# Tuning an antibody against a STAS domain protein

Our target is a STAS domain-containing protein from Gallaecimonas.

Target sequence: MERISLPQRLTVAQTPELWGSWKGFQKQELVVDVKDVHQVDVAGLQLLLKLKLANQLTWEAHSDALYQAASLAGVEAMLALPGQQEGQS

Starting antibody Fv, numbered sequentially along each chain: VH: QVQLVESGPALVKPTQTLTLTCSFSGFPLNSDDVAISWIRQPPGKALEWLALIWSDDSKVYSSSLKTRLTISKDTSKSQVVLTMTNMDPVDTATYYCARLNLPDGRSVFGLDLWGRGTLVTVSS VL: QPVLTQPPSASGTPGQRVTISCSGSSSDIRYEYISWYQQVPGTAPKLLIYGNNNRPSGVPDRFSGSKSATSASLAISGLQSEDEADYYCAARIGDGVSQYVFGGGTKLTVL

The predicted pose of the binder on its target:
């Protein structure tokens, strides 16, 4: 089982280098820590979808920015992000 | 036969740019399971990873050195090229290229094939 | 900067079992797969162990690996004079952009 810590920014500026780091993850169980994410665009969401399609992801912690961006783009369910209930406790 | 061969050896002066070529044979660089990596080892010191390139041209660099490094490939020549700018005497080392191979069905990182290495000396 | 720490040296006599440890600077390596490399002086490194405890084809079964949440170990049973070499652990560290890190190395002397 591998673990990935997402950077603070997950935008088109970061996705080429992040893909070079994540491309080797295939058919893995991955723990993805989202606690530091505060800026996300569509390129970042597409990268996470690629990672989820190739692997089995478990999300760790919570990011309002990631949840809001995924919700606005309509990919929250495809990513299987935890719902935003009473806040993450 | 399956092998990697680094260009060199090389003598460079401080501030110059180093260019190293890794020639690979006996396997293709055309799948998502294989990458070529560069590693260096200063005399008497530990191994240090530098960079890695995948078949689709995606790359990752050592964070401490990434402003000085460029990795590229020419698959028609079966070559991977590393450039390192602004060389300094502390960069004197043996430089290796190595193959990352991901076992089928379980992705686990391992450098399973190494070149014999090439000495790069940086002196004024 | 992630660091993998190894003892600088280890020793044993022929036939003995020797272990070499590898630990992270933050002590938590639960999620890192550890690989081990043997480097005979004057030669390139050779992969001994990947995925904590798997041997590639051609590596004798007297080499074995194990891993806990805080450390990894390479064990060499039935120690032979040709096992005298430097040994490195390595891992991918996943804080943001991946970094591939080697330990400082352990020089094994066969007495």
């Amino acid at each position: 089982m591998e673990r990935i810590s997402l950077p603070q920014r997950l935008t088109v500026a970061q996705t080429p280098e992040l893909w070079g780091s994540w491309k080797g993850f295939q058919k893995q169980e991955l723990v993805v820590d989202v606690k530091d994410v505060h800026q996300v665009d569509v390129a970042g969401l597409q990268l996470l979808l690629k990672l989820k399609l190739a692997n089995q992801l478990t999300w760790e912690a919570h990011s309002d920015a990631l949840y809001q961006a995924a919700s606005l783009a309509g990919v929250e369910a495809m990513l299987a992000l935890p719902g935003q209930q009473e806040g993450q406790s | 036969q399956v092998q990697l061969v680094e260009s060199g050896p090389a003598l460079v002066k401080p501030t110059q740019t180093l260019t190293l070529t890794c020639s690979f044979s006996g396997f293709p660089l055309n799948s998502d399971d294989v990458a070529i990596s560069w590693i260096r080892q200063p005399p008497g010191k530990a191994l240090e990873w530098l960079a890695l390139i995948w078949s689709d041209d995606s790359k990752v660099y050592s964070s401490s050195l990434k402003t000085r490094l460029t990795i590229s490939k020419d698959t028609s020549k079966s070559q991977v090229v590393l450039t390192m700018t602004n060389m300094d005497p502390v960069d004197t080392a043996t430089y290796y290229c190595a193959r990352l191979n991901l076992p089928d069905g379980r992705s686990v990182f391992g450098l399973d094939l190494w070149g014999r290495g090439t000495l790069v000396t940086v002196s004024s | 900067q992630p660091v993998l720490t190894q003892p600088p040296s280890a020793s044993g006599t022929p036939g003995q079992r020797v272990t070499i440890s590898c630990s992270g600077s933050s002590s938590d390596i639960r999620y890192e797969y550890i690989s081990w490399y043997q480097q005979v002086p004057g030669t390139a490194p050779k992969l001994l162990i990947y995925g904590n405890n798997n041997r590639p084809s051609g590596v004798p079964d007297r080499f074995s690996g194990s891993k806990s949440a805080t450390s990894a170990s390479l064990a060499i049973s039935g120690l032979q004079s040709e096992d005298e070499a430097d040994y490195y652990c390595a891992a991918r560290i996943g804080d943001g952009v991946s970094q591939y890190v080697f330990g400082g190395g352990t020089k094994l002397t066969v007495l």

Every structure and every change in binding we discuss is a computed prediction, not a measurement.

## Round 1

We begin with heavy D32L in CDR-H1 and light R92N in CDR-L3. Heavy D32 forms a salt bridge with target K23. Light R92 forms one with target E2, hydrogen-bonds to the R3 backbone and packs against F25.

Carrying both mutations, the antibody is predicted to bind far more weakly than its parent, the starting design. No reliable pose emerges, plausibly because two charge pairs vanish at once.

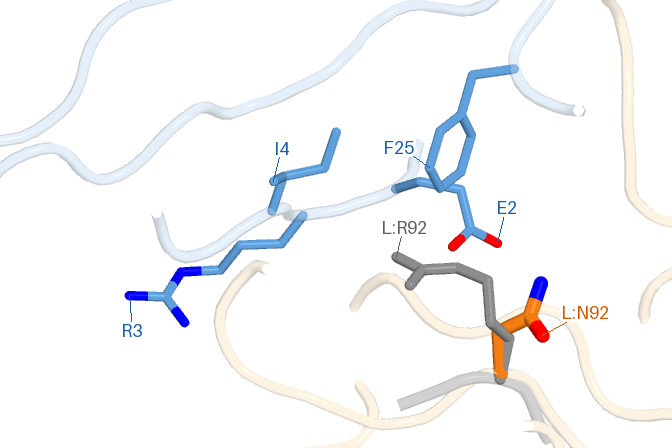
Light R92N on the parent's pose near target E2, R3 and F25, with the old side chain gray, the new one orange and target residues blue. Each close-up shows one of several predicted models, with close polar atoms joined by dashes; only those that persist from model to model count as bonds in the text.

## Round 2

Consider heavy L102R in CDR-H3 and light E32R in CDR-L1. The leucine rests against target G24; the glutamate has no lasting contact.

Predicted affinity is raised, and this becomes our parent. Heavy R102 hydrogen-bonds to and packs against target Q26, while light R32 reaches the R3 backbone. Removing an acid near target E2 may also help, though we cannot divide the credit.

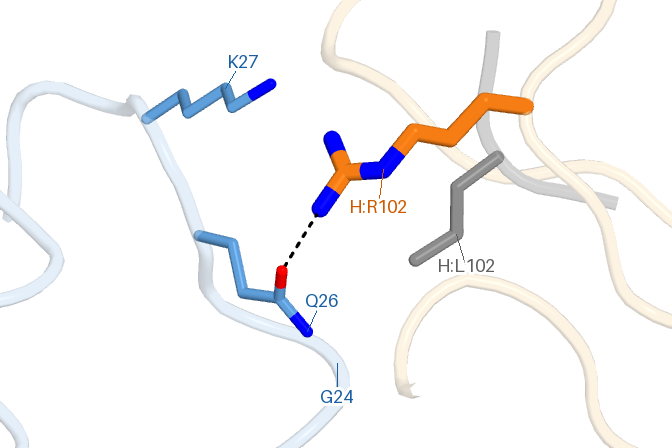
Heavy L102R with target G24, Q26 and K27.

## Round 3

Next come heavy W54I in CDR-H2 and light V97Q in CDR-L3. The tryptophan hydrogen-bonds to the target's G20 backbone and lies against K23 and G24. The valine touches target E17 and L18.

Under these mutations, predicted binding is much worse, with no dependable pose. Both nonpolar contacts with the helix may suffer: isoleucine lacks the broad ring, and glutamine is polar.

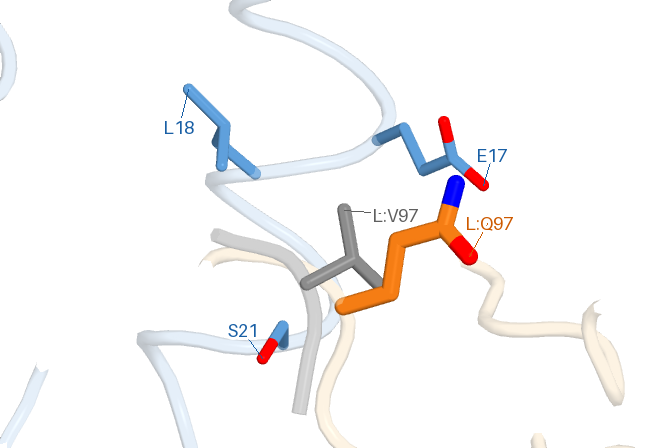
Light V97Q on the parent's pose near target E17, L18 and S21.

## Round 4

Now we try heavy F109P in CDR-H3, with light R92S and G96D. Heavy F109 touches target G24. Light R92 engages target E2, G24 and F25, and the light G96 backbone hydrogen-bonds to target S5 and W22.

What this trio does to modelled binding is weaken it sharply, leaving the pose uncertain. Serine cannot form the salt bridge, and aspartate may disturb a closely fitted glycine, but neither is tested alone.

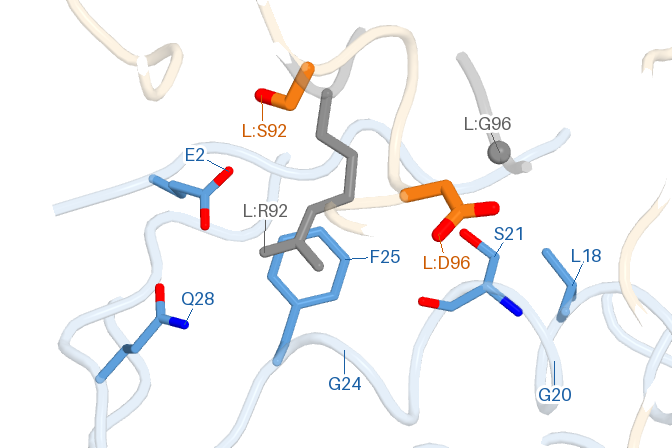
Light G96D and R92S on the parent's pose near target E2, L18, S21 and F25.

## Round 5

Here we pair heavy D33Q in CDR-H1 with heavy W54Y. The aspartate only grazes target Q26; the tryptophan spans target G20, K23 and G24.

For predicted binding, the pair is strongly detrimental. Heavy Q33 gains a hydrogen bond to target Q26, but heavy Y54 keeps only K23, and nearby heavy D56 loses its bond to target W19. The smaller ring probably covers the helix end less well.

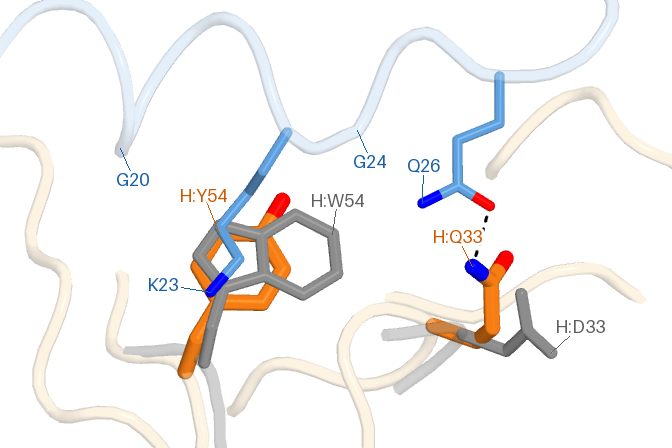
Heavy W54Y and D33Q with target G20, K23, G24 and Q26.

## Round 6

We turn to heavy D32L, K59T and F109P. Heavy D32 pairs with target K23 and bonds through its backbone to Q26. Heavy K59, in CDR-H2, skims target E17 and G20, and heavy F109 touches G24.

Carrying these three, the antibody forms a weaker predicted interaction than the parent. The leucine has no stable partner, while threonine and proline only brush the target. Losing the salt bridge is one plausible cost.

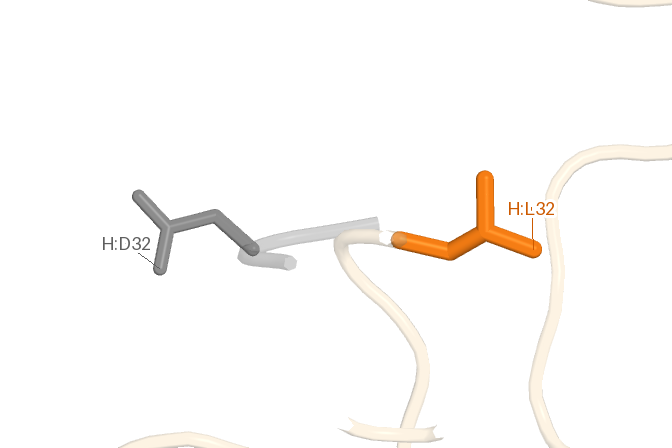
Heavy D32L, with the parent overlaid on the new pose and no target residue close enough to draw.

## Round 7

Consider heavy W54Q and F109Q with light R32W. Both heavy-chain rings lie against target G24, and light R32 hydrogen-bonds to the target's R3 backbone.

Predicted affinity is greatly lowered, and no convincing pose remains. Flexible amides are probably poor substitutes for rings over a glycine, whose exposed backbone offers a flat surface. The lost arginine may contribute too.

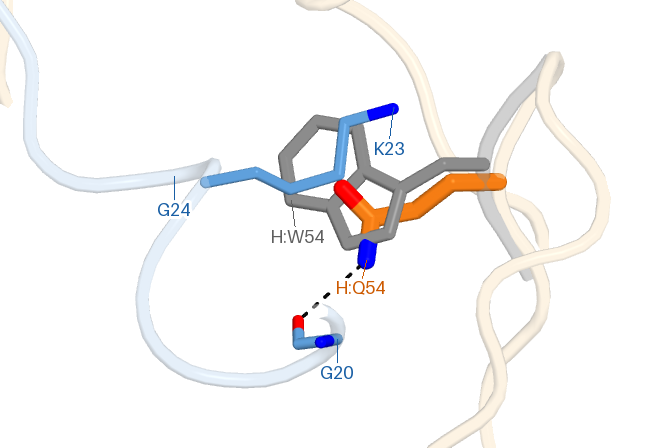
Heavy W54Q near target G20, K23 and G24.

## Round 8

Our next mutations are heavy D33G and light S98V, in CDR-L3. The aspartate grazes target Q26, and the serine's backbone hydrogen-bonds to target S21.

Under this pair, predicted binding is better, so we carry both forward. Light V98 keeps the backbone bond and adds packing against target S21 and F25, while heavy G33 stays marginal. A small hydrophobic group beside the phenylalanine is the likelier explanation, although the two changes come together.

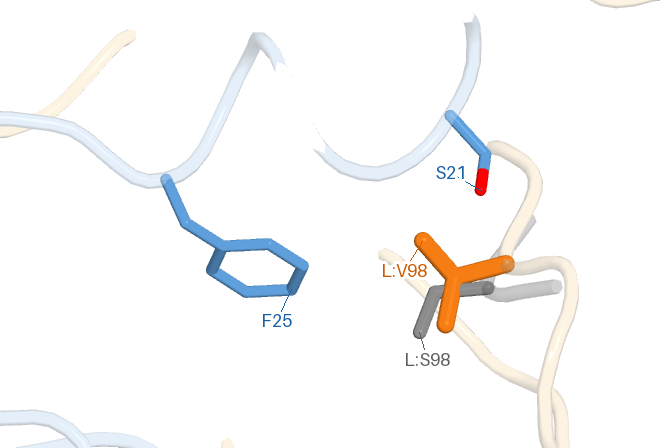
Light S98V with target S21 and F25.

## Round 9

Now take heavy V60K in CDR-H2 and light R32K. The valine sits against target G20 and S21; the arginine bonds to the target's R3 backbone.

What they do to predicted binding is weaken it greatly. Heavy K60 retains only G20, and light K32 loses the hydrogen bond. This suggests that positive charge alone cannot replace the arginine, or that a long side chain fits poorly against the helix.

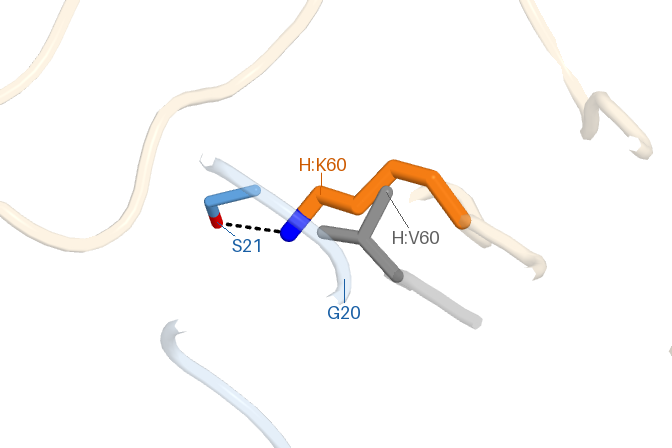
Heavy V60K with target G20 and S21.

## Round 10

We move to heavy F109S and light V97F. The phenylalanine currently packs against target G24 and Q26, and the valine against target E17 and L18.

For modelled binding, this combination is detrimental. Heavy S109 makes no lasting contact, and light F97 trades target L18 for S21. Two heavy-chain hydrogen bonds to target Q26 also go. The new ring apparently cannot make up for the one removed.

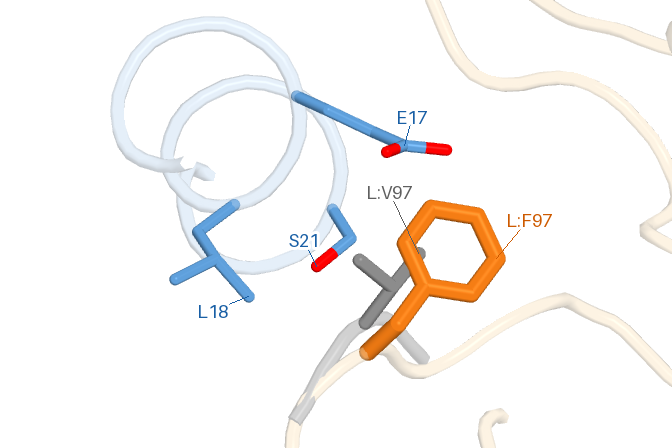
Light V97F with target E17, L18 and S21.

## Round 11

This round combines heavy D32Y with light Y33R and R92M. Heavy D32 and light R92 hold the salt bridges to target K23 and E2. Light Y33, in CDR-L1, bonds to the target's M1 backbone and packs against E2.

Carrying all three, the antibody is expected to bind more weakly than the parent. Light R33 takes over the E2 bridge and bonds to target Q28, but light M92 merely grazes S21. Heavy Y32 packs against target K23 and Q26 without a charge. Relocating one bridge seems insufficient to cover the losses.

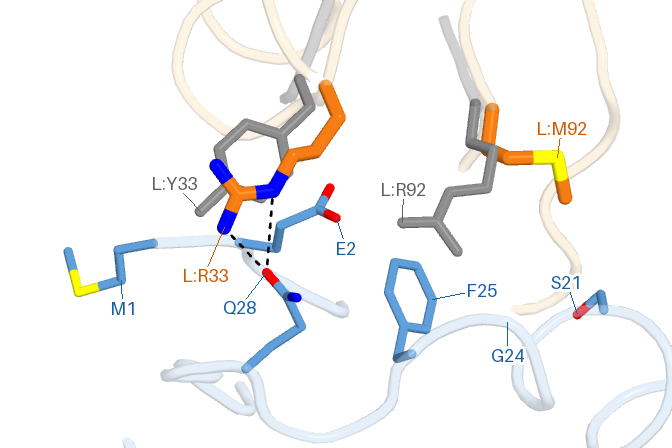
Light Y33R and R92M with target M1, E2, S21, F25 and Q28.

## Round 12

Consider heavy W54Y and V60L with light G96R. The two heavy residues cover target G20, S21, K23 and G24, while the glycine's backbone bonds to target S5 and W22.

Predicted affinity is lowered sharply, with no trustworthy pose. The tyrosine has already appeared in a poor variant, and the two enlarged side chains may add crowding.

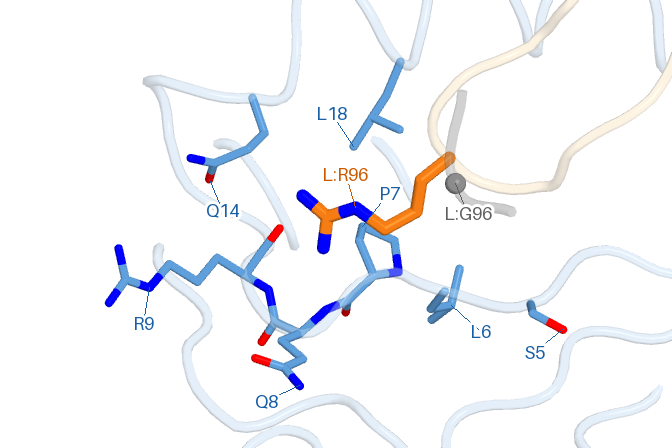
Light G96R on the parent's pose near target S5, P7 and L18.

## Round 13

Next are heavy G33D, heavy R102P and light R30E, in CDR-L1. The glycine grazes target Q26. Heavy R102 bonds to target Q26 but lies against the like-charged K27, and light R30 has no stable contact.

Under these mutations, predicted binding is better, giving us a new parent. Yet heavy D33 and P102 hold no steady contacts, and light E30 only brushes target M1. Elsewhere, light G94 gains a backbone bond to target S5, light Y31 reaches V31 and heavy S58 meets G20, while heavy W54 loses its G20 bond. Relief of charge repulsion or a reshaped loop could be responsible; the contacts do not settle it.

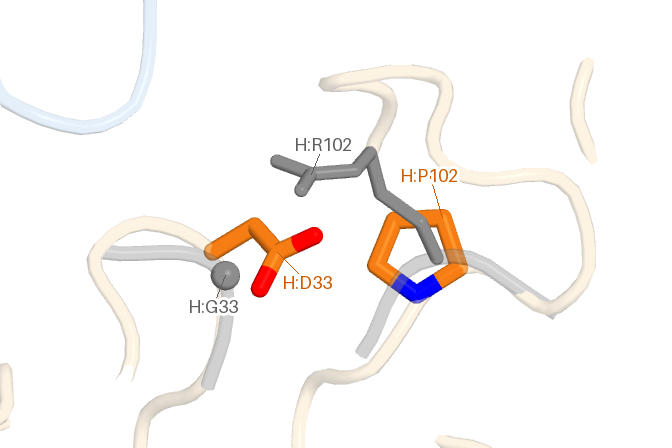
Heavy R102P and G33D, with the parent overlaid on the new pose and no target residue close enough to draw.

## Round 14

Now we try heavy S107I in CDR-H3 and light D28F in CDR-L1. The serine bonds to the target's Q26 backbone and, through its own backbone, to Q28. The aspartate has no regular partner.

What this pair does to predicted binding is weaken it. Heavy I107 packs against target G24 and Q26 but loses both hydrogen bonds, and light F28 finds no partner either. This stretch of the target seems to prefer a small polar group.

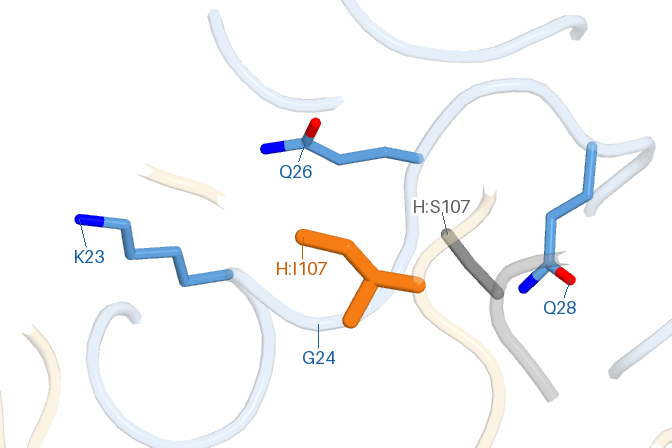
Heavy S107I with target K23, G24, Q26 and Q28.

## Round 15

Here we make light E30G and V98I. The glutamate brushes target M1; the valine bonds through its backbone to target S21 and packs against S21 and F25.

For predicted binding, the pair is detrimental. Light I98 keeps those contacts and adds target W22, while light G30 still skims M1. The contacts offer little explanation, though extra bulk or a floppier loop might matter.

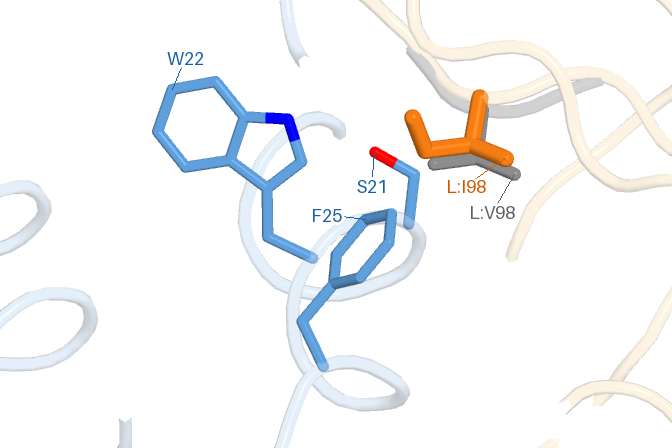
Light V98I with target S21, W22 and F25.

## Round 16

We turn to light R92E and G94R, both in CDR-L3. The arginine engages target E2, G24 and F25, and the glycine pairs backbone to backbone with target S5.

Carrying these, the antibody forms a far weaker predicted interaction, without a credible pose. An acid facing target E2 should be repelled, and the new arginine may disrupt the backbone pairing.

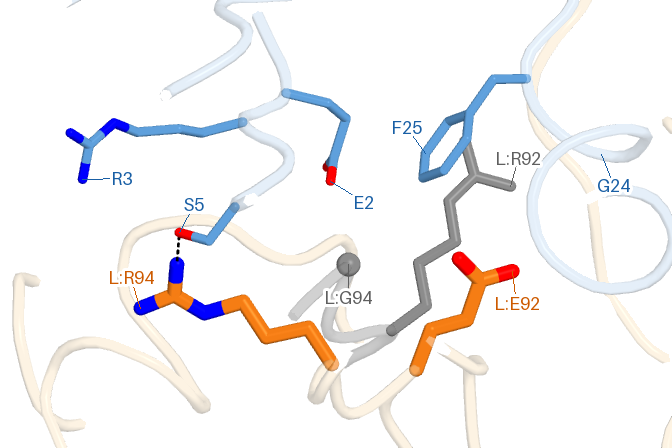
Light G94R and R92E on the parent's pose near target E2, S5 and F25.

## Round 17

Consider heavy S58I and V60I, in CDR-H2, with light G96L. The serine touches target G20, the valine touches S21, and the glycine's backbone bonds to S5 and W22.

Predicted affinity is greatly lowered. Both isoleucines pack against target G20, and heavy I58 also meets K23. Light L96 reaches target P7 and L18 and bonds to S21, but both original backbone bonds disappear, as does the heavy K66 salt bridge to target E17. The added bulk probably shifts a close fit.

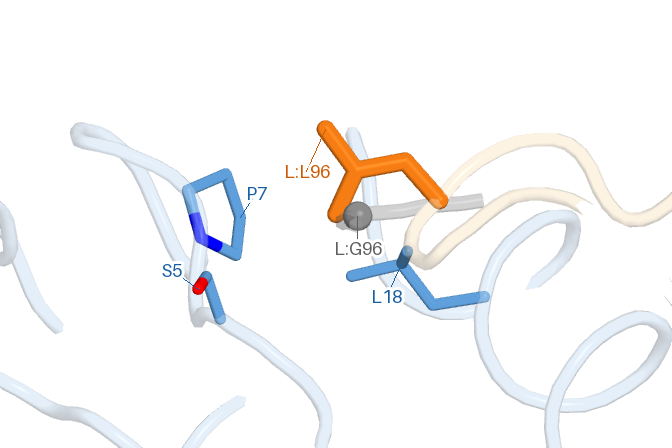
Light G96L with target S5, P7 and L18.

## What the target wants

The best design comes from round 13 and is predicted to bind far better than the start, with a confidently modelled interface. It carries heavy L102P and light R30E, E32R and S98V; heavy position 33 is back to aspartate.

Final sequence: VH: QVQLVESGPALVKPTQTLTLTCSFSGFPLNSDDVAISWIRQPPGKALEWLALIWSDDSKVYSSSLKTRLTISKDTSKSQVVLTMTNMDPVDTATYYCARLNPPDGRSVFGLDLWGRGTLVTVSS VL: QPVLTQPPSASGTPGQRVTISCSGSSSDIEYRYISWYQQVPGTAPKLLIYGNNNRPSGVPDRFSGSKSATSASLAISGLQSEDEADYYCAARIGDGVVQYVFGGGTKLTVL

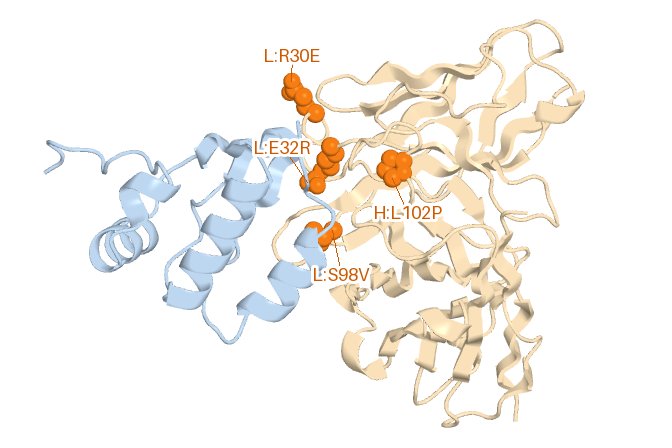
The final complex, with the target pale blue, the antibody pale orange and side chains that differ from the start as orange spheres.

Since mutations always came in groups, each preference is an inference. Along the target's helix, the predictions favor tryptophan at heavy 54 over K23 and G24, compact residues at heavy 58 and 60 against G20 and S21, and valines at light 97 and 98 against E17, S21 and F25. They favor matched charges: heavy D56 with target K23, heavy K66 with E17 and light R92 with E2.

At the target's N-terminal strand, they favor light Y31 and Y33 across M1 to R3, and glycines at light 94 and 96 for backbone pairing with S5. Target Q26 and Q28 suit the small, polar heavy S107. Heavy D32 and F109 also look worth keeping, although neither is a steady contact in the final model.

The predictions discourage replacing heavy W54 or light R92, enlarging the CDR-L3 glycines, and trading hydrogen bonds or salt bridges for hydrophobic bulk.